# Mutating a minibinder against a DUF2153 domain-containing protein

The target was a DUF2153 domain-containing protein from the TACK group.

Target sequence: MSSSEPLFLRNLSEWVEEQKKILRALKQSEKELEDADRLMLVLAARVACYHISRTIRGFESWLQNPLVIGLMPMEMVREMQKKLWEIMYTLIEYDIKHTSDYQGYLKKALSEQKLPSLLFQVREEKRRPPQLPYML

Starting binder sequence: SLEKVQSYFKKSPKFLPVLFLLEMGKKDAAIEFLEQLLEEADKYDDEDFTEEEREDAYELIEYIKSQ

The two are predicted to dock like this:
Amino acid sequence: MSSSEPLFLRNLSEWVEEQKKILRALKQSEKELEDADRLMLVLAARVACYHISRTIRGFESWLQNPLVIGLMPMEMVREMQKKLWEIMYTLIEYDIKHTSDYQGYLKKALSEQKLPSLLFQVREEKRRPPQLPYML
Amino acid sequence: SLEKVQSYFKKSPKFLPVLFLLEMGKKDAAIEFLEQLLEEADKYDDEDFTEEEREDAYELIEYIKSQ
Repeated sequence: MSSSEPLFLRNLSEWVEEQKKILRALKQSEKELEDADRLMLVLAARVACYHISRTIRGFESWLQNPLVIGLMPMEMVREMQKKLWEIMYTLIEYDIKHTSDYQGYLKKALSEQKLPSLLFQVREEKRRPPQLPYML
Repeated sequence: SLEKVQSYFKKSPKFLPVLFLLEMGKKDAAIEFLEQLLEEADKYDDEDFTEEEREDAYELIEYIKSQ
């Protein structure tokens, strides 16, 4: 059998590509919603980034599971980590740009003395779960 | 045979290790991994382990036992 890639690595690659698509869509939405509620956009982006990070952490803990750690050849470990690093790098790049864009909005809001309105909006609409340190 | 397991992974990334273990021919380890997921979710009332994921874990265990 000439399986060029194990199924789990192929499925991991597909997951990585899907997350990259989500991040690109969020980036495009940020441009389209510049005149809209910026705070709600920030919260939505944070939730998306949080879920991706949590899933990456889950994959990393997989390598430490005694049922797995002794069975995975080093080549597979390297490939898995390469794919996880790919999405981790993409996530970091997105987070830096997103945060920088939000900082620019805050500077403008401060100069226009509109900041209190944004804070009230956050208080009333924050029904999403808070950021959790670890989710399995 | 592994296509069914792949469908579970598409719904929840938590099941990726099951695909690996089955691909390596380790059915008993795959079942034990699933039992670990269920036990951890029960013990800590894990909010991120949904009722659907719990049902999928039970279904996967029965599927693997049946081959």

Every structure and binding outcome described here was computed, not measured.

## Q6T, F9L, E23M and F33Q

The binder's Gln6 hydrogen-bonded to target Asn11, Phe9 packed against target Asn11, Trp15 and Phe59, and Glu23 hydrogen-bonded to the target backbone at Leu7 and Phe8. Phe33 made only glancing contact. Replacing all four greatly loosened the predicted grip, and the starting binder remained the working design. No reliable pose emerged to show which loss mattered.

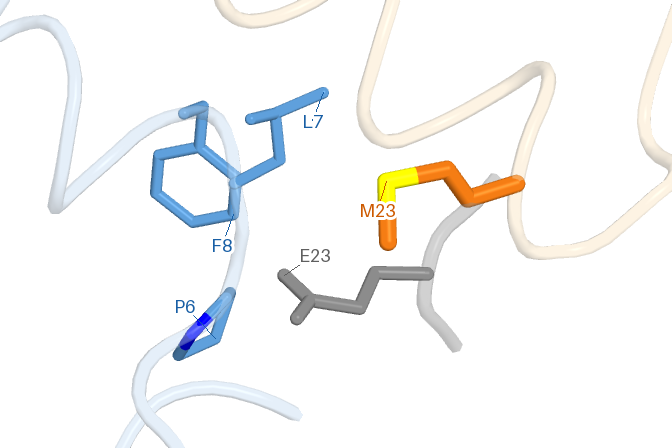
E23M beside target Pro6, Leu7 and Phe8, with the old side chain gray, the new one orange and target residues blue. Only one of the repeated predictions is pictured each time, with dashes for its possible hydrogen bonds; a bond that most other predictions lack is treated as absent in the text.

## L16Y and D48E

The binder's Leu16 lay against target Phe8, Leu12, Phe59 and Trp62, while Asp48 formed a salt bridge with target Arg54. The prediction for this mutant was that binding went down. Its pose was uncertain, though a bulky, polar-tipped tyrosine may have suited that hydrophobic patch poorly.

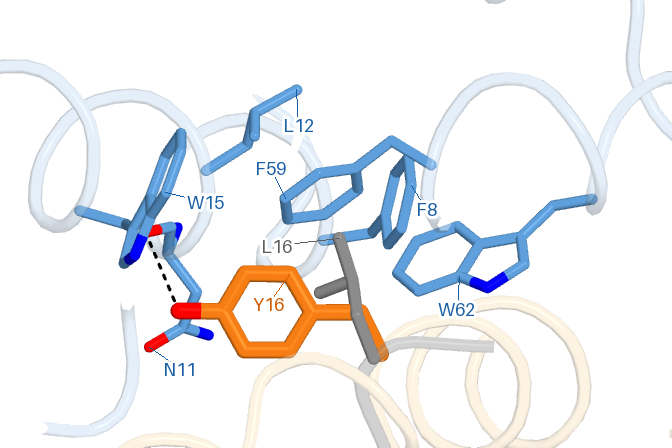
L16Y among target Phe8, Leu12, Phe59 and Trp62.

## Q6E and E47P

Gln6 touched the target's Leu7 and Asn11; Glu47, in a binder loop, had no lasting contact. These mutations yielded a tighter predicted binder, which became the working design. Glu6 kept glutamine's contacts and added a salt bridge to target Arg10, and binder Asp46 paired with target Arg54. Either charge pair may have helped, as might stiffening of the loop by proline.

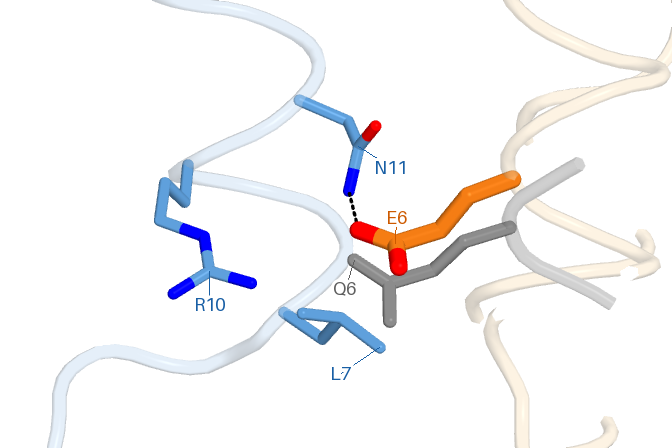
Q6E with target Leu7, Arg10 and Asn11.

## E6L, E23A, E32R and R54L

Glu6 and Glu23 made polar contacts near the target's N-terminus, and Glu32 touched target Leu67. The binder's own Arg54 had no steady partner. With all four changed, binding was expected to weaken sharply. No pose was dependable, but neither leucine nor alanine could have supplied the glutamates' side-chain hydrogen bonds.

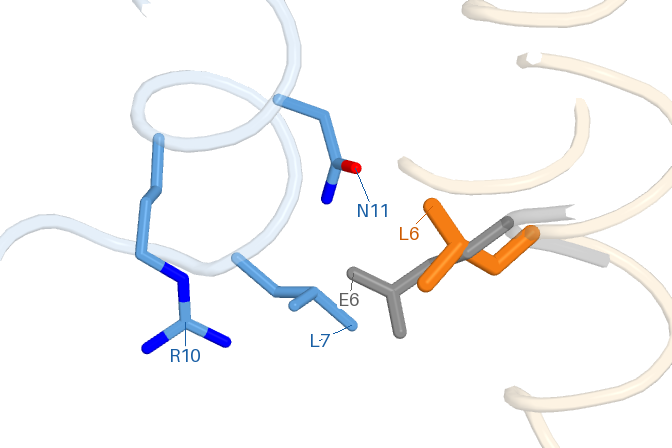
E6L near target Leu7, Arg10 and Asn11.

## L16S, P17V, E32K and D46E

Leu16 occupied the hydrophobic patch, while Pro17, Glu32 and Asp46 met target Trp62, Leu67 and Arg54, respectively. Engineered into the working design, these mutations loosened modelled binding considerably. Val17 and Lys32 kept their partners, but Ser16 only grazed target Phe8, and Glu46 lost the salt bridge. Leaving the patch unfilled was a likely contributor.

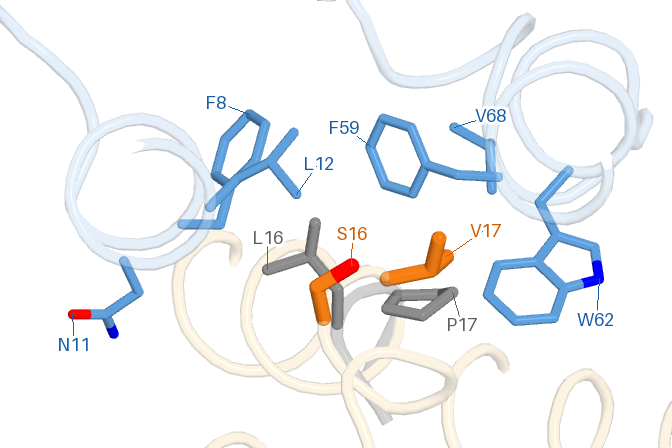
L16S and P17V with target Phe8, Leu12, Phe59 and Trp62.

## L2I, F9H, K10R and K14L

Leu2 touched target Leu7, Phe9 rested on target Asn11 and Trp15, and both binder lysines made only slight contact. The four mutations loosened the computed grip. Ile2 kept its partner, while Arg10 and Leu14 offered little. His9 hydrogen-bonded to target Asn11 but left Trp15, apparently a poor exchange.

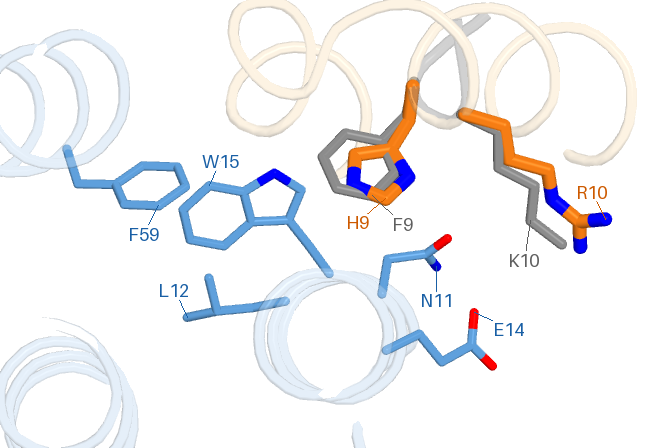
F9H and K10R near target Asn11, Glu14 and Trp15.

## F9H, L21I, D42N and D45Y

Phe9 lay on target Asn11 and Trp15, Leu21 brushed target Leu67 and Leu71, and neither aspartate had a steady partner. The forecast for this mutant was weaker binding. Ile21 packed against both leucines, yet His9 again lost target Trp15, suggesting that the larger, less polar phenyl ring served better there.

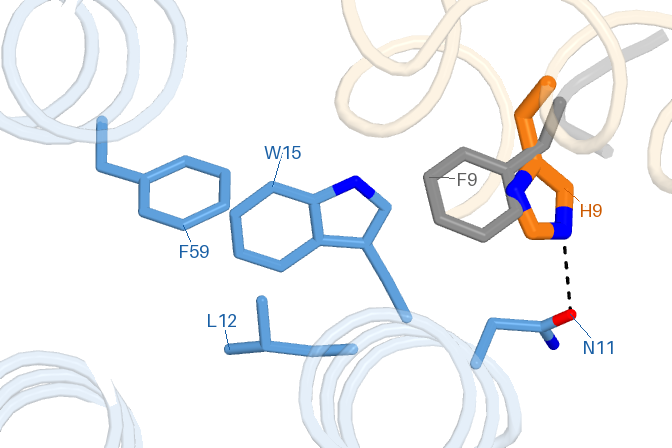
F9H with target Asn11, Trp15 and Phe59.

## E6H, E23M, A29I and F33N

Glu6 paired with target Arg10 and Asn11, Glu23 held the target backbone, and Ala29 and Phe33 skimmed target Leu67. Mutating them yielded a far looser predicted binder. There was no trustworthy pose to inspect, although removal of the two carboxylates was a plausible cause.

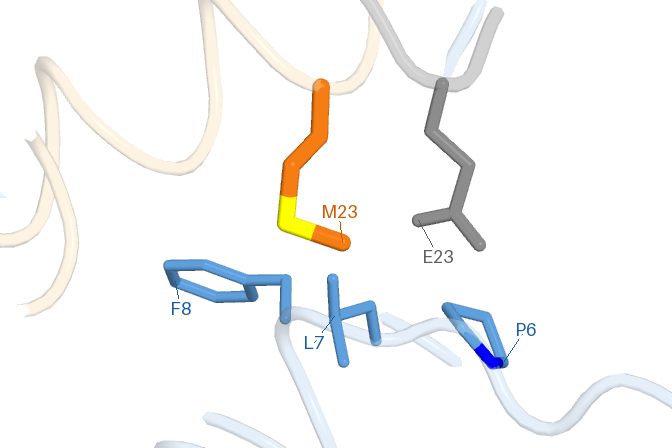
E23M next to target Pro6, Leu7 and Phe8.

## M24Y and K27R

Met24 scarcely reached target Leu71, and Lys27 had no regular contact. With these mutations, binding was expected to persist essentially unchanged, and the working design was retained. Tyr24 packed against target Phe8 and Met76, so added contact did not necessarily bring a predicted gain.

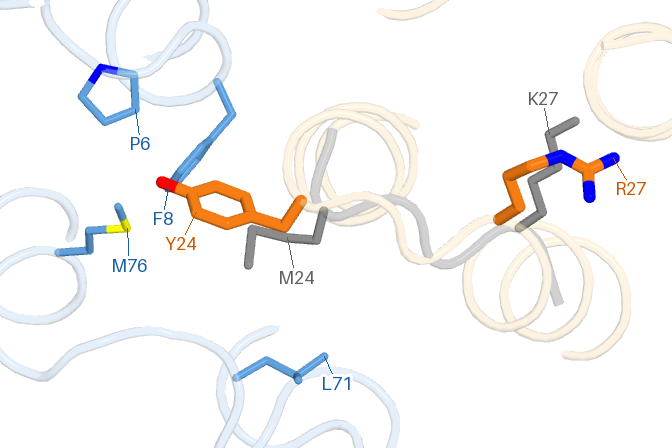
M24Y and K27R with target Phe8, Leu71 and Met76.

## E23M and F49G

Glu23 hydrogen-bonded to the backbone of target Leu7 and Phe8, whereas the binder's Phe49 had no steady target contact. The pair of mutations greatly loosened predicted binding. Met23 still packed against both residues but lost the hydrogen bonds, the likeliest explanation. Gly49 might also have destabilized its loop.

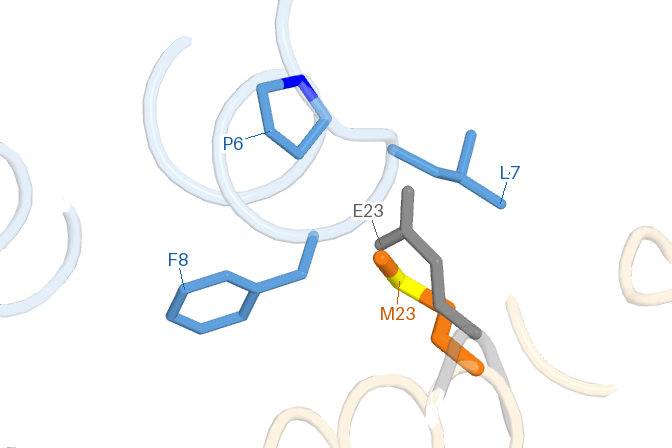
E23M against target Pro6, Leu7 and Phe8.

## L16F and L19M

Leu16 sat in the hydrophobic patch, and Leu19 touched target Leu7, Phe8 and Asn11. Changing both loosened the modelled grip. Met19 kept its partners and Phe16 added target Asn11 and Trp15, but binder Glu6 left target Leu7 and approached the like-charged Glu14. The larger ring may have displaced the binder's first helix.

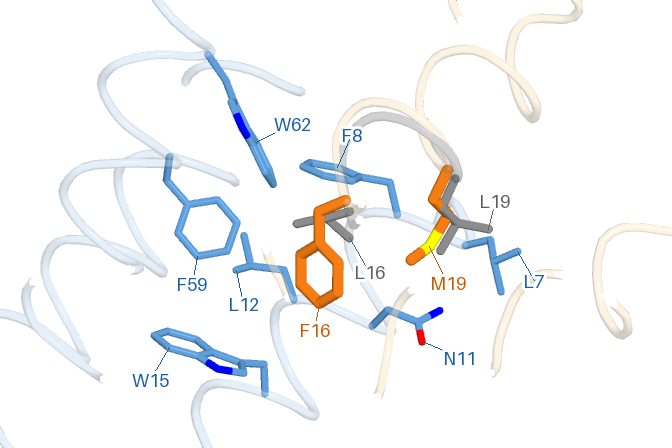
L16F and L19M among target Leu7, Phe8, Trp15, Phe59 and Trp62.

## L21Y, M24Y, K26Q and L37M

Leu21 and Met24 lightly touched target Leu71, Lys26 packed against it, and Leu37 had no steady contact. The prediction was that binding went up, and this mutant became the working design.

In a shifted pose, Tyr21 hydrogen-bonded to target Trp62 and packed against Trp62, Leu67 and Val68, while binder Leu16 lost Trp62. Tyr24 reached target Phe8 and Met76, and Gln26 kept Leu71. Since M24Y had brought no gain alongside K27R, Tyr21, with both a ring and a hydroxyl, was the likeliest contributor, though it was never tested alone.

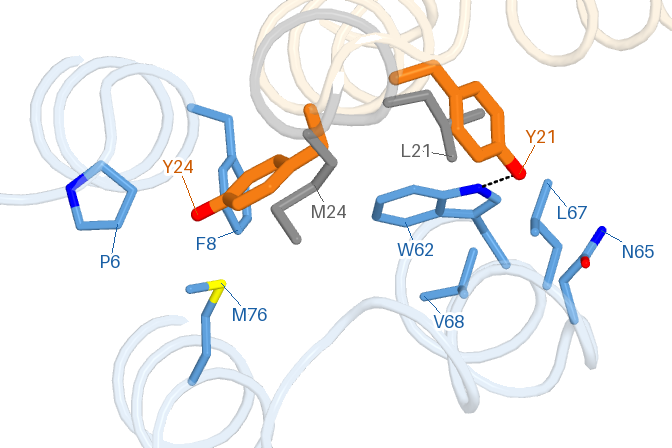
L21Y and M24Y with target Phe8, Trp62, Leu67, Val68 and Met76.

## F9Y, K10R, L16I and E23Q

Phe9 lay on target Asn11 and Trp15, Lys10 grazed target Glu14, Leu16 met target Phe8, Leu12 and Phe59, and Glu23 held the target backbone. These mutations yielded a looser computed binder. The pose moved, and although Ile16 stayed packed, Tyr9 and Arg10 had no steady partners. Gln23 lost the backbone hydrogen bonds, hinting that they needed a carboxylate.

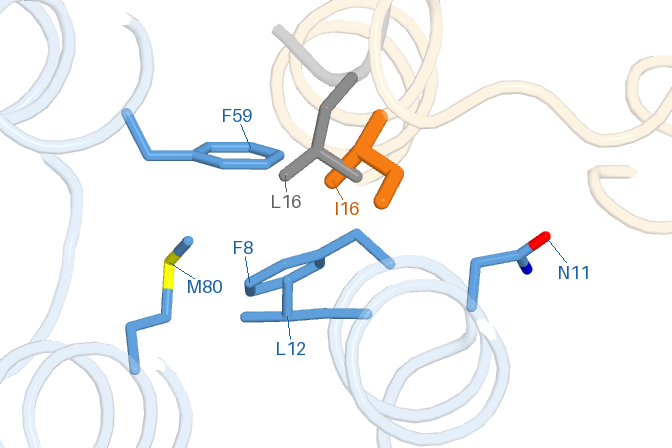
L16I with target Phe8, Asn11, Leu12 and Phe59.

## L16I and F20Y

Beside Leu16, the binder's Phe20 packed against target Phe8, Trp62, Leu71 and Met72. When both were replaced, binding was expected to weaken. Ile16 kept leucine's partners, but Tyr20 and binder Gln26 lost target Leu71, and Tyr21 lost target Leu67. The added hydroxyl may have disturbed this nonpolar surface, though isoleucine's different branching could also have mattered.

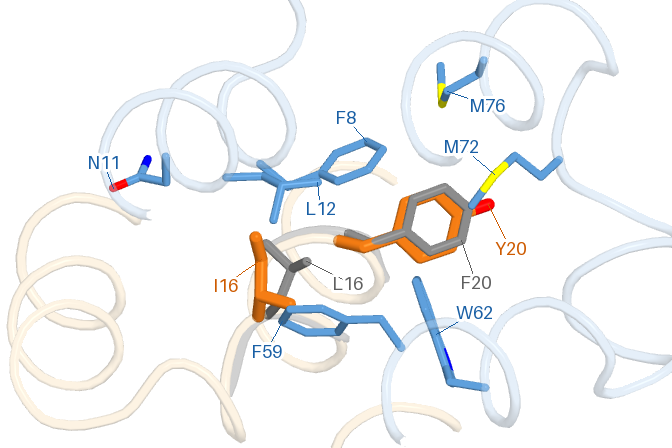
F20Y and L16I among target Phe8, Leu12, Phe59, Trp62 and Met72.

## P13W and P47L

Pro13 fitted against target Trp15 and Thr55, while Pro47 had no steady partner. Introduced together, the mutations severely loosened predicted binding. The pose shifted, and Trp13 kept target Trp15 but lost Thr55. Tryptophan was probably too large here, and both changes removed proline's restraint on the backbone.

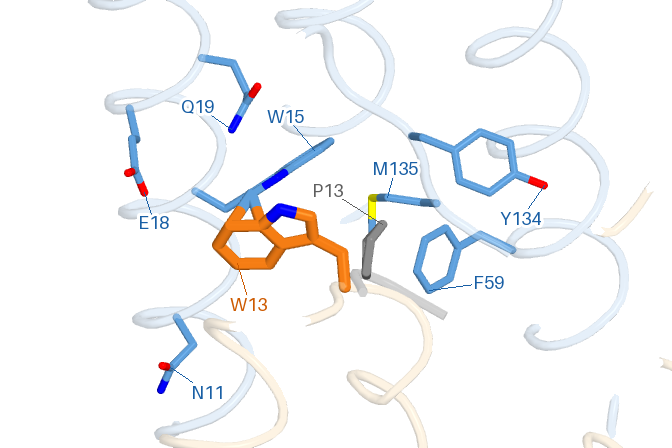
P13W near target Asn11, Trp15 and Phe59.

## Y24F and Q26E

Tyr24 packed against target Phe8 and Met76, and Gln26 against target Leu71. These mutations left the modelled grip about as it was and were not carried forward. Both new residues kept the same partners, suggesting that neither the hydroxyl at 24 nor a neutral side chain at 26 was essential.

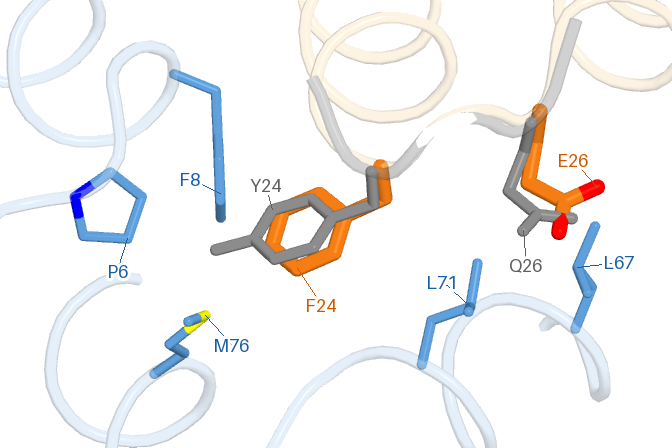
Y24F and Q26E with target Phe8, Leu71 and Met76.

## E6S and F9L

Glu6 touched target Leu7 and hydrogen-bonded to Asn11, while Phe9 spanned target Asn11 and Trp15. Here the computed verdict was weaker binding. Ser6 kept the hydrogen bond but lost Leu7, and Leu9 lost Trp15. Both replacements seemed too small to cover the same surface.

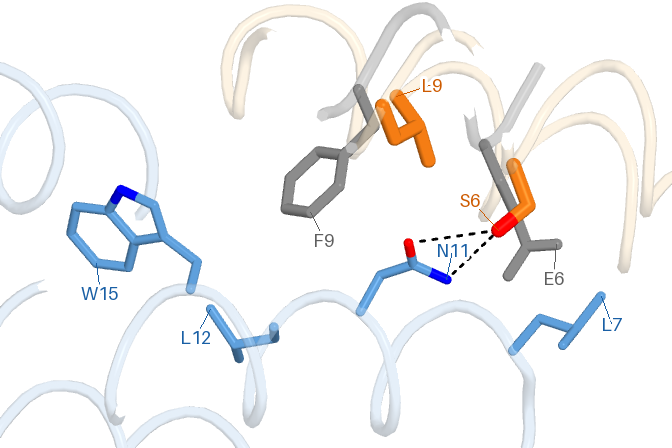
E6S and F9L beside target Leu7, Asn11 and Trp15.

## L2I, E6D, F9L and L19F

Leu2, Glu6 and Leu19 all touched target Leu7, and Phe9 reached target Trp15. The four mutations yielded a much looser predicted binder. In the altered pose, Ile2 lost steady contact, Asp6 only brushed target Asn11, Leu9 lost Trp15 and Phe19 lost Asn11. Even conservative changes apparently added up to a poor fit.

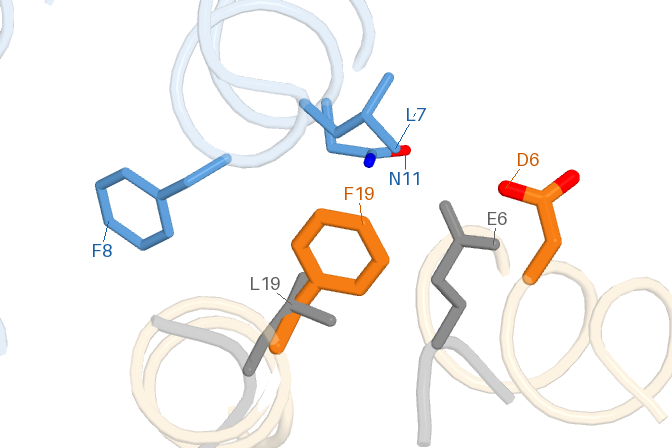
L19F and E6D with target Leu7, Phe8 and Asn11.

## L34I and E40D

Neither Leu34 nor Glu40, both in the binder's third helix, had a steady target contact. With these mutations, binding was expected to strengthen, and the mutant became the working design. Ile34 still had no partner, but Asp40 packed against target Met135. Binder Pro17 and Tyr44 gained target Leu136 and Pro133, respectively. Engaging this C-terminal tail may have outweighed a new approach of binder Lys14 to the like-charged target Arg54, though the contacts did not explain why the tail was recruited.

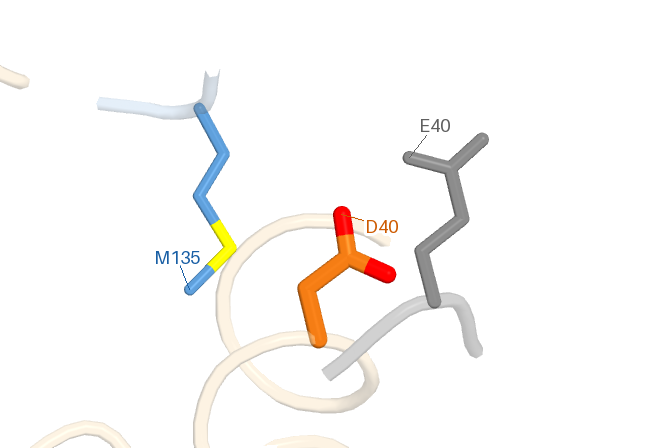
E40D beside target Met135.

## The final design

The best design carried Q6E, L21Y, M24Y, K26Q, L34I, L37M, E40D and E47P. It had a confidently modelled interface and was predicted to bind far better than the starting binder.

Final binder sequence: SLEKVESYFKKSPKFLPVLFYLEYGQKDAAIEFIEQMLEDADKYDDPDFTEEEREDAYELIEYIKSQ

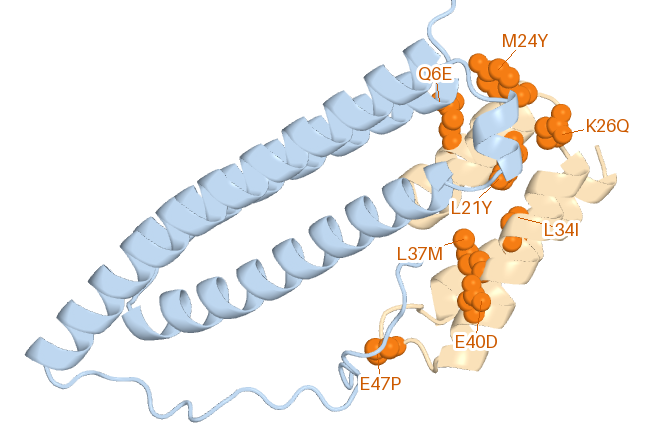
The final complex, with the target pale blue, the binder pale orange and side chains that differ from the start as orange spheres.

## What the target wanted from a binder

Because mutations came in groups, these preferences remained inferences. The predictions favored a nonpolar core of binder Pro13, Leu16, Leu19 and Phe20 against the target surface formed by Leu7, Phe8, Leu12, Trp15, Phe59 and Trp62. They also favored phenylalanine at binder position 9 to reach target Trp15, and tyrosine at 21 to pack against and hydrogen-bond with target Trp62. Positions 24 and 26 were more tolerant.

Around that core, the models favored glutamate at binder position 23 for the target backbone at Leu7 and Phe8, and at position 6 for target Leu7 and Asn11; its salt bridge to Arg10 did not persist in the final model. Binder Asp46 and Asp48 complemented target Arg54, while Asp40 and Tyr44 met the target's tail.

The predictions argued against removing the carboxylate at 23, shortening the side chain at 6, replacing Phe9, putting a large ring at 13, or changing the size or shape of Leu16, even when the replacement touched more of the target.